Designing a minibinder for a Chloroflexota DUF402 protein

The target is a DUF402 domain-containing protein from a Chloroflexota bacterium.

Target sequence: MPSQTPVASWLAANLRPAQNVRVTRPATTRMKKTNAELIPLSRPHYRRQMIGDKARATITERKTRLDGSVVDYVCEPLVVEPGRRAVVRYVSERDRPIKGSDLVLRKGTVTIGHFWTDRPYSVYHWLEQGKTIALYINVATDTTIDAAAIAYRDLVVDVLIRPSGAIEILDEDELPPSIEPRYRLAIAKAIEACVTEGRRLYAEVERETLAVLRT

Starting binder: MSARRRARALRFIRRLLLRFARRKRLRVRIEPDGFTIELPDGWEAVVRPQDAAGRKVRIDLRPR

A model of the two together, with the target as the first chain:
Amino acid sequence: MPSQTPVASWLAANLRPAQNVRVTRPATTRMKKTNAELIPLSRPHYRRQMIGDKARATITERKTRLDGSVVDYVCEPLVVEPGRRAVVRYVSERDRPIKGSDLVLRKGTVTIGHFWTDRPYSVYHWLEQGKTIALYINVATDTTIDAAAIAYRDLVVDVLIRPSGAIEILDEDELPPSIEPRYRLAIAKAIEACVTEGRRLYAEVERETLAVLRT
Amino acid sequence: MSARRRARALRFIRRLLLRFARRKRLRVRIEPDGFTIELPDGWEAVVRPQDAAGRKVRIDLRPR
């Protein structure tokens, strides 16, 4: 497996350890419930059990499309918490243009894929020489995770979050004119999360990617 | 992809965002080229089309 406002400085505060960025947020009294309230459990039972022999394990990322077709990607598992969360690694073997965007992932780009069973999305964190290129948010539902596979239904919509904080909703495929209500709801929840919690999600993903890559 | 299909997809995303704002009772400002949703945390989401066909949606988050 294989984006002019002050938001960018706020988002960068956790990405660049050598940079101090003050985040100024006005007080708010509005209560919001978001899907992003789920906190990754950083307990050390993730796949560190595999580091002793350095043999590379694999896990299958299984994407089911709306038309029922299935695509499998073979990834390196970095963290697997069955039934909850996974983090995987993939390295681009060639340049790949990103459909619907002006981005081209160059050969050698590292993808750190973040998966959760209780969020209507997954996140590809793209890094080039340790520097974040973008977060690519895949809207998805029905995500399951076990030691062998990460399986989900792809809901077509993808969201790009740039380091600047800009959010681009990619419409690389057509949504059907009629889409099942539960899939429509999942898309809505994912887009709402990007708008309301995208800054926190960006910081969370960068922090967790760095933590996983240091081990 | 036909222009009609692209226009339908764009209207879907815009409807999602506007319905979200209405459901959460967030203030929306109509702009000549889009709309702005005032978020609860003192930020706002500036929503604009990003290409001439209006197919891509760009959202810029900024402090109010």

Every structure here is modeled, and every effect on binding is a prediction rather than a measurement.

1. What happens when the starting binder, our first reference, takes F12I and I59Q? The mutant is predicted to bind worse, and has no reliable placement on the target. In the reference, F12 rests against target L175, R184 and I187, while I59 lies against target I167 and pairs with its backbone. A smaller side chain at 12 or a polar one at 59 could weaken hydrophobic packing, but their effects cannot be separated.

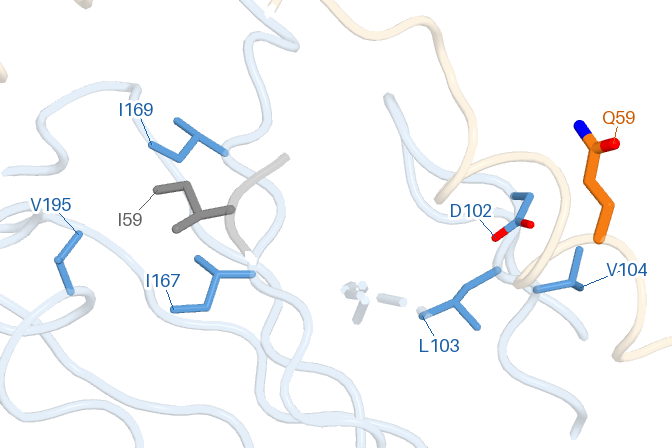
I59Q laid onto the earlier pose near target I167, I169 and V195, with the old side chain gray, the new one orange and target residues blue. Only one of the repeated predictions is pictured each time, with dashes for its possible hydrogen bonds; the text goes by what most predictions agree on, which may be fewer bonds.

2. What does F12W do? It ranks about the same, so the reference stays. Tryptophan gives up phenylalanine's contacts and only grazes target I191. The binder repositions, and its L17 loses contact with I191. The larger ring seems to be accommodated without adding anything.

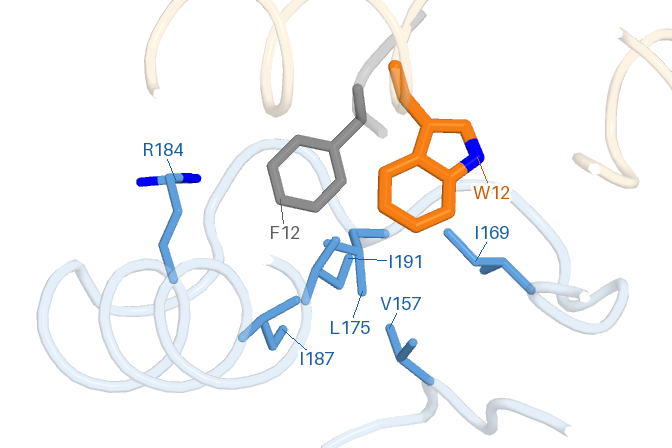
F12W among target V157, I169, L175, R184, I187 and I191.

3. How does A7P fare? This mutant is a better predicted binder and becomes the reference. Neither alanine nor proline keeps a steady contact with the target. Proline restricts the backbone and may steady the loop just before the binder's first helix, though the contacts offer no explanation.

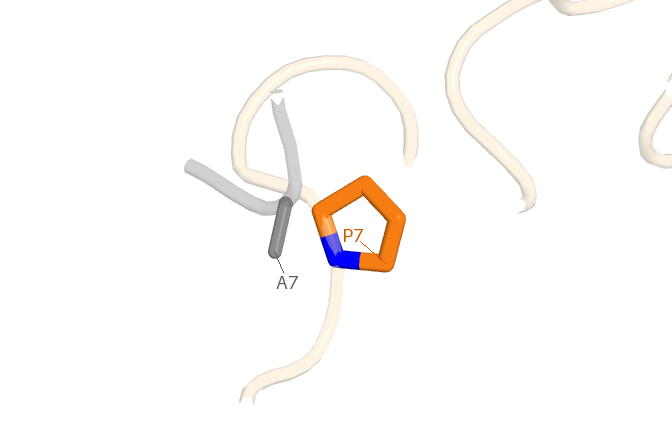
A7P, with no target residue close enough to draw.

4. Does R55K change anything? Predicted binding is essentially level, and the mutation is not kept. Arginine in this binder loop brushes target D173, and lysine brushes both E172 and D173. Either offers a positive charge to this acidic stretch. Elsewhere, binder L61 loses its contact with target R199.

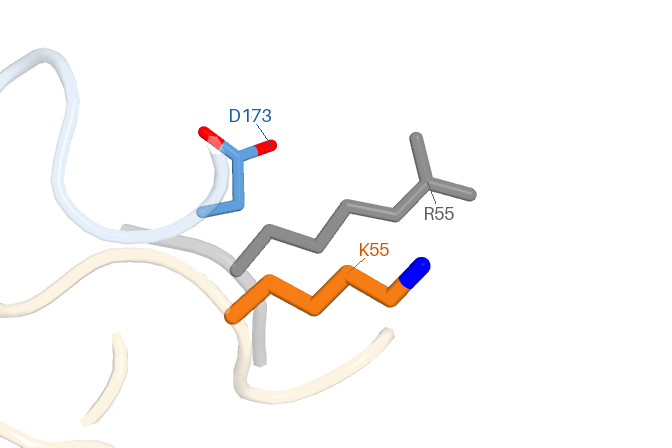
R55K beside target D173.

5. What about Q50A together with R55K? The pair ranks about level with the reference and is set aside. Q50 hydrogen-bonds to target E168, whereas alanine only skims E168 and W10. The binder settles differently, with K55 against target L15 and L61 away from target R199. The hydrogen bond appears dispensable, although the rearrangement could mask a cost.

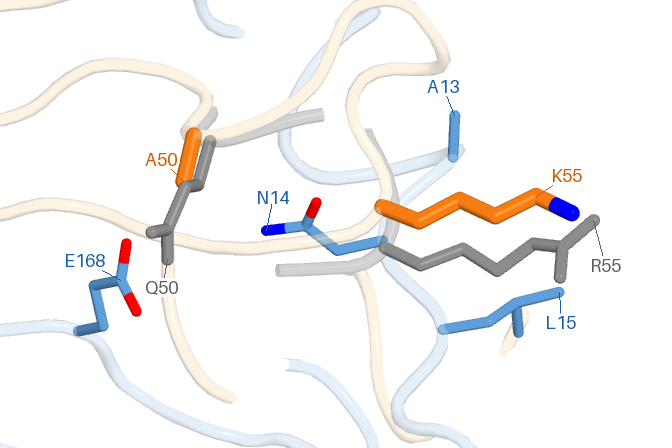
R55K and Q50A near target A13, N14, L15 and E168, with the old binder laid onto the new pose.

6. Where do I13G and F20R take the design? It ranks far lower, with no trustworthy bound structure. In the reference, I13 meets target I169 and E172, and F20 lies across target E192 and T196. Glycine removes a side chain and tends to destabilize helices, while arginine replaces a broad aromatic face with a flexible, charged group. Either could contribute.

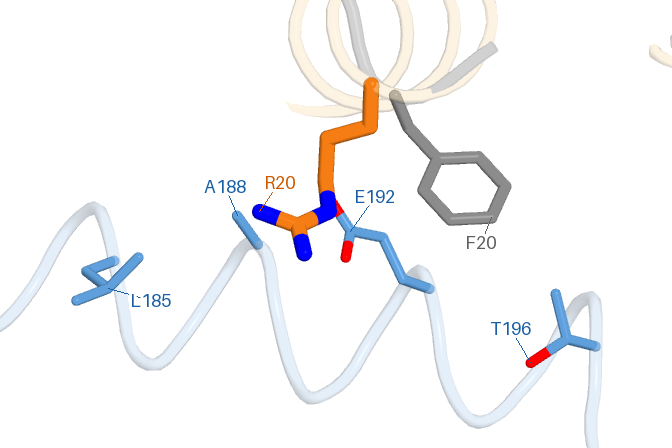
F20R laid onto the earlier pose, near target L185, A188, E192 and T196.

7. What comes of combining L16I with R55K? The mutant is predicted to bind better, and both mutations enter the reference. L16 touches I187, A188 and I191 on the target helix, and isoleucine keeps A188 and I191. K55 forms a salt bridge with target D173, while L61 loses target R199. Since R55K alone made no clear difference, the gain probably needs L16I, either by itself or in concert with lysine.

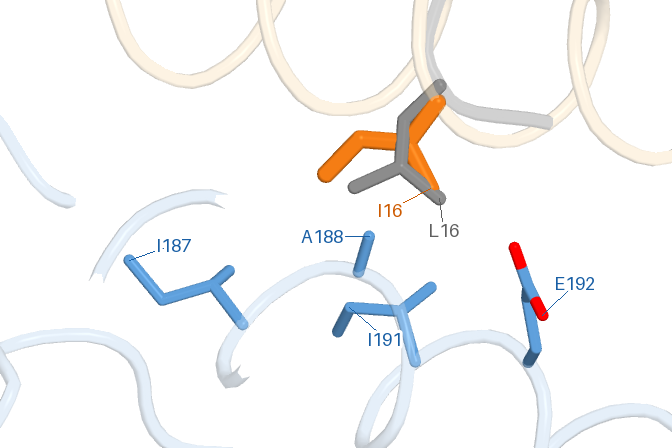
L16I facing target I187, A188, I191 and E192.

8. How does the same swap play out at L39I? This one is a poorer predicted binder and is dropped. Leucine sits against target V195, which isoleucine hardly reaches. Binder D41 also switches its salt bridge from target R199 to R200, and binder R15 comes near the like-charged target R184. Isoleucine branches closer to the backbone, a shape that may suit this strand position less well.

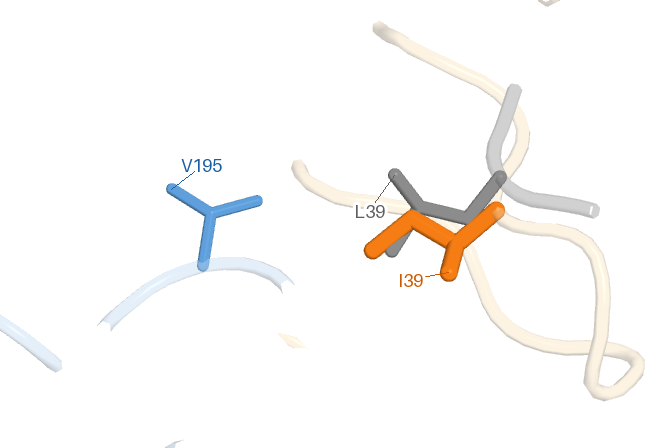
L39I next to target V195.

9. What is the effect of V28A and E31F? Together they rank higher and are carried forward. Both positions lie on the binder's first strand, without lasting target contacts before or after. Elsewhere, L17 gains target V195 and L61 regains target R199, though R15 approaches the positive target R184. An indirect adjustment of the fold is plausible, but neither mutation can be credited alone.

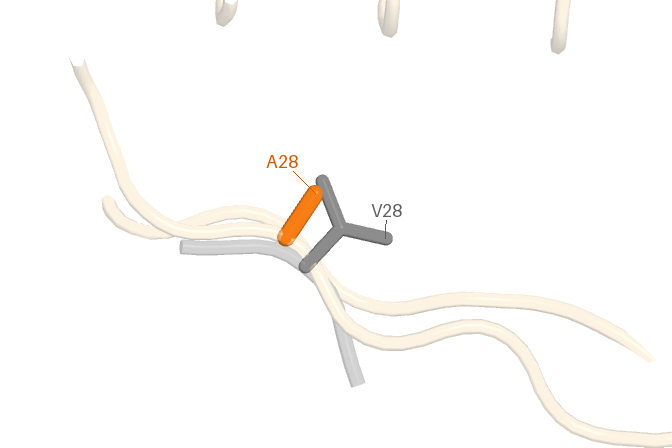
V28A, with no target residue within drawing range.

10. What follows from L17V, F20W, R23L and K55A? This mutant is predicted to bind far worse, and its position on the target is uncertain. In the reference, L17 contacts target I191 and V195, F20 covers E192 and T196, R23 forms a salt bridge with E192, and K55 lightly touches I169. The mutations shorten one hydrophobic side chain, enlarge another and remove positive charges, so no single cause stands out.

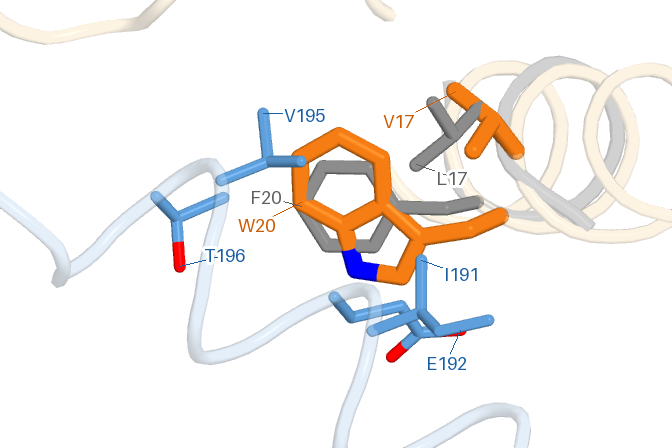
F20W and L17V laid onto the earlier pose, by target I191, E192, V195 and T196.

11. How does Q50A do on its own? It ranks higher and joins the reference. Glutamine's hydrogen bond and packing with target E168 disappear, and alanine makes no steady contact in their place, so the contacts do not explain the gain. The same mutation brought no benefit alongside R55K in mutant 5, which suggests that its effect depends on the surrounding sequence.

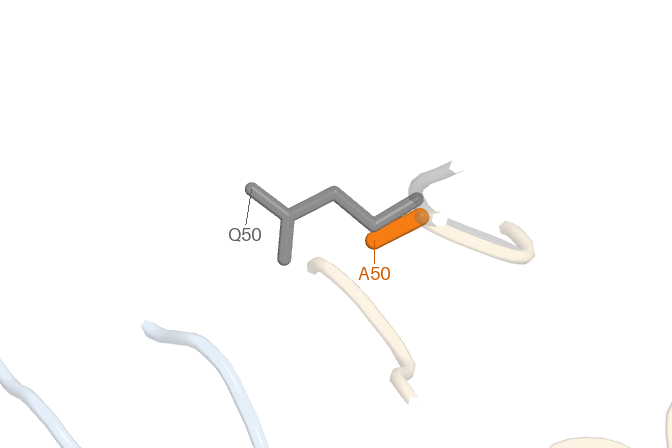
Q50A, with the old binder laid onto the new pose and no target residue near enough to show.

12. What do L18I, K24E, R25G and W43Y do as a set? They give a better predicted binder, which becomes the reference. Positions 18, 24 and 25 have no persistent target contact in either version. Tyrosine lies against target R199 as tryptophan did, a common pairing of aromatic ring and arginine, and binder F12 picks up target V157. The set also lowers the binder's positive charge, but the source of the gain is unresolved.

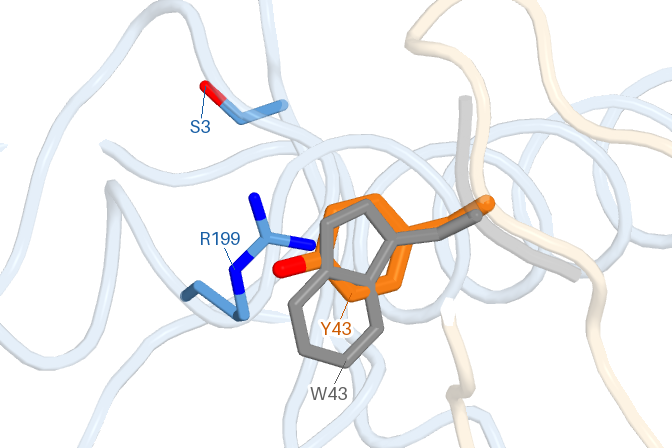
W43Y with target S3 and R199.

13. What happens with F12V? The mutant ranks lower and is not kept. Phenylalanine reaches a hydrophobic patch of target V157, L175 and I187, while valine holds no steady contact at all. With tryptophan tolerated earlier, the likely lesson is that this position needs a large side chain.

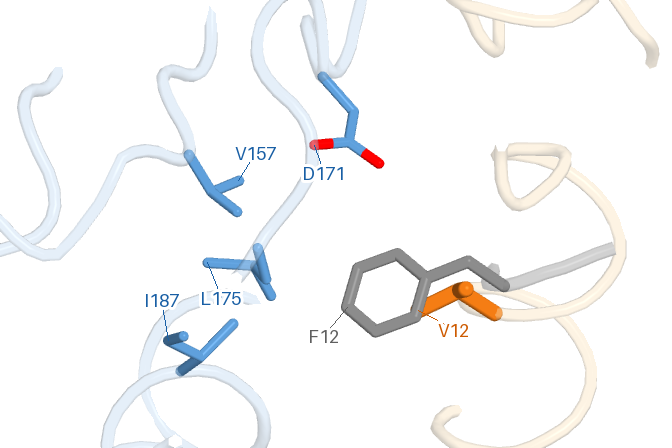
F12V near target V157, D171, L175 and I187.

14. Does R58M make a difference? It ranks about the same, leaving the reference in place. Arginine only skims the target strand from A166 to E168. Methionine settles against E168, the binder moves, and its K56 gains a salt bridge with E168. Position 58 does not appear to need a positive charge.

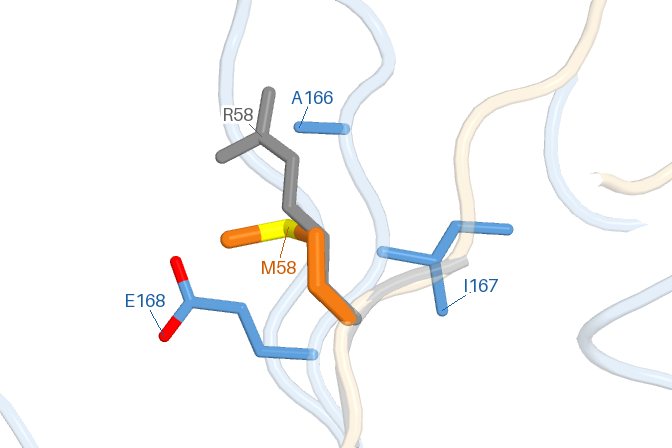
R58M alongside target A166, I167 and E168.

15. What about reversing earlier mutations with I18L and K55R? This mutant is predicted to bind worse, and both reversals are discarded. Position 18 still has no steady target contact. Arginine keeps lysine's backbone hydrogen bond to target D171 but loses its packing against E172. Binder D51 no longer sits near the like-charged E172, evidently without rescuing the design. The lost packing may matter, but I18L could also act through the fold.

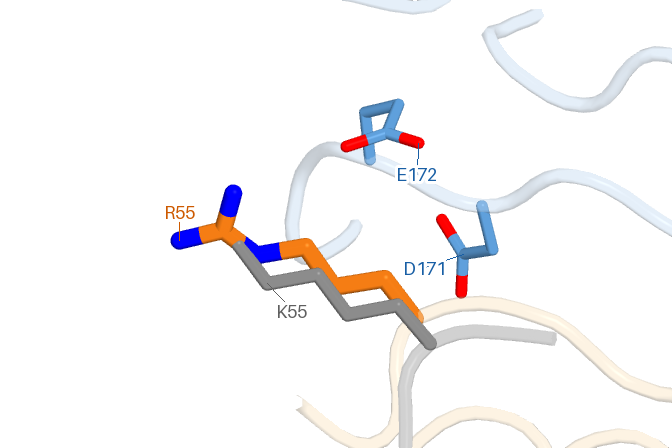
K55R beside target D171 and E172.

16. How do F20R, V57Y, R58Q and I59R fare together? They make a far poorer predicted binder. R20 forms a salt bridge with target E192 and a hydrogen bond to T196. Y57 and R59 preserve the backbone pairing with target I169 and I167, and Q58 remains peripheral. R59 reaches the backbone of target G165 and V195 but loses isoleucine's packing against I169. The binder shifts, and its R8 lets go of target D171 and E174. The new polar bonds may not repay the cost of placing charges among hydrophobic residues, though no mutation is tested alone.

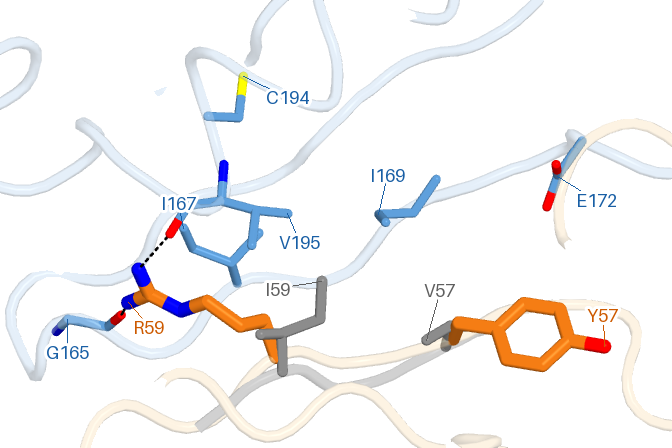
I59R and V57Y near target G165, I167, I169, E172, C194 and V195.

17. What does K55H do? It ranks lower, so lysine stays. Histidine retains the backbone hydrogen bond to target D171 but, like arginine, loses the packing against E172. Binder R8 also loses its hydrogen bond to D171 and its contact with E174. A new salt bridge from R58 to target E168 and relief of the D51–E172 repulsion apparently do not compensate. Lysine seems to fit this version of the loop, even though it was interchangeable with arginine earlier.

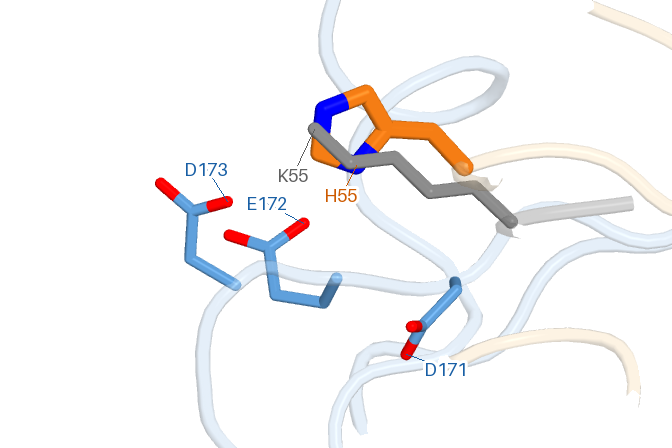
K55H by target D171, E172 and D173.

The best design is mutant 12, which is predicted to bind far better than the start and has a confidently modeled interface. It carries A7P, L16I, L18I, K24E, R25G, V28A, E31F, W43Y, Q50A and R55K.

Final binder: MSARRRPRALRFIRRILIRFARREGLRARIFPDGFTIELPDGYEAVVRPADAAGKKVRIDLRPR

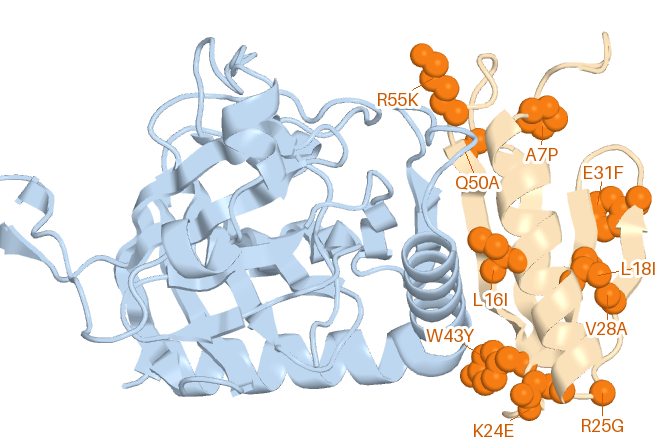
The final complex, with the target pale blue, the binder pale orange and side chains that differ from the start as orange spheres.

For this target, the predictions favor a hydrophobic helix face combined with strand pairing. On the binder's helix, position 12 calls for a large aromatic residue against target V157, L175 and I187. I13, I16 and L17 gather around target I191, and F20 covers E192 and T196. Binder V57 and I59 pair with the backbone of target I169 and I167, while L39, preferred over isoleucine, meets V195.

Around that core, the favored design places binder R8 by target D171, R23 by E192, and both D41 and an aromatic residue at 43 by R199. Lysine suits position 55 beside target E172, position 58 accepts methionine, and position 50 needs no hydrogen bond.

The predictions argue against shrinking position 12 and, less directly, against glycine at 13 or polar and charged residues at 20 and 59, which were tried only in combinations. They also favor exploring beyond the interface, since several gains come with changes that make no steady contact with the target.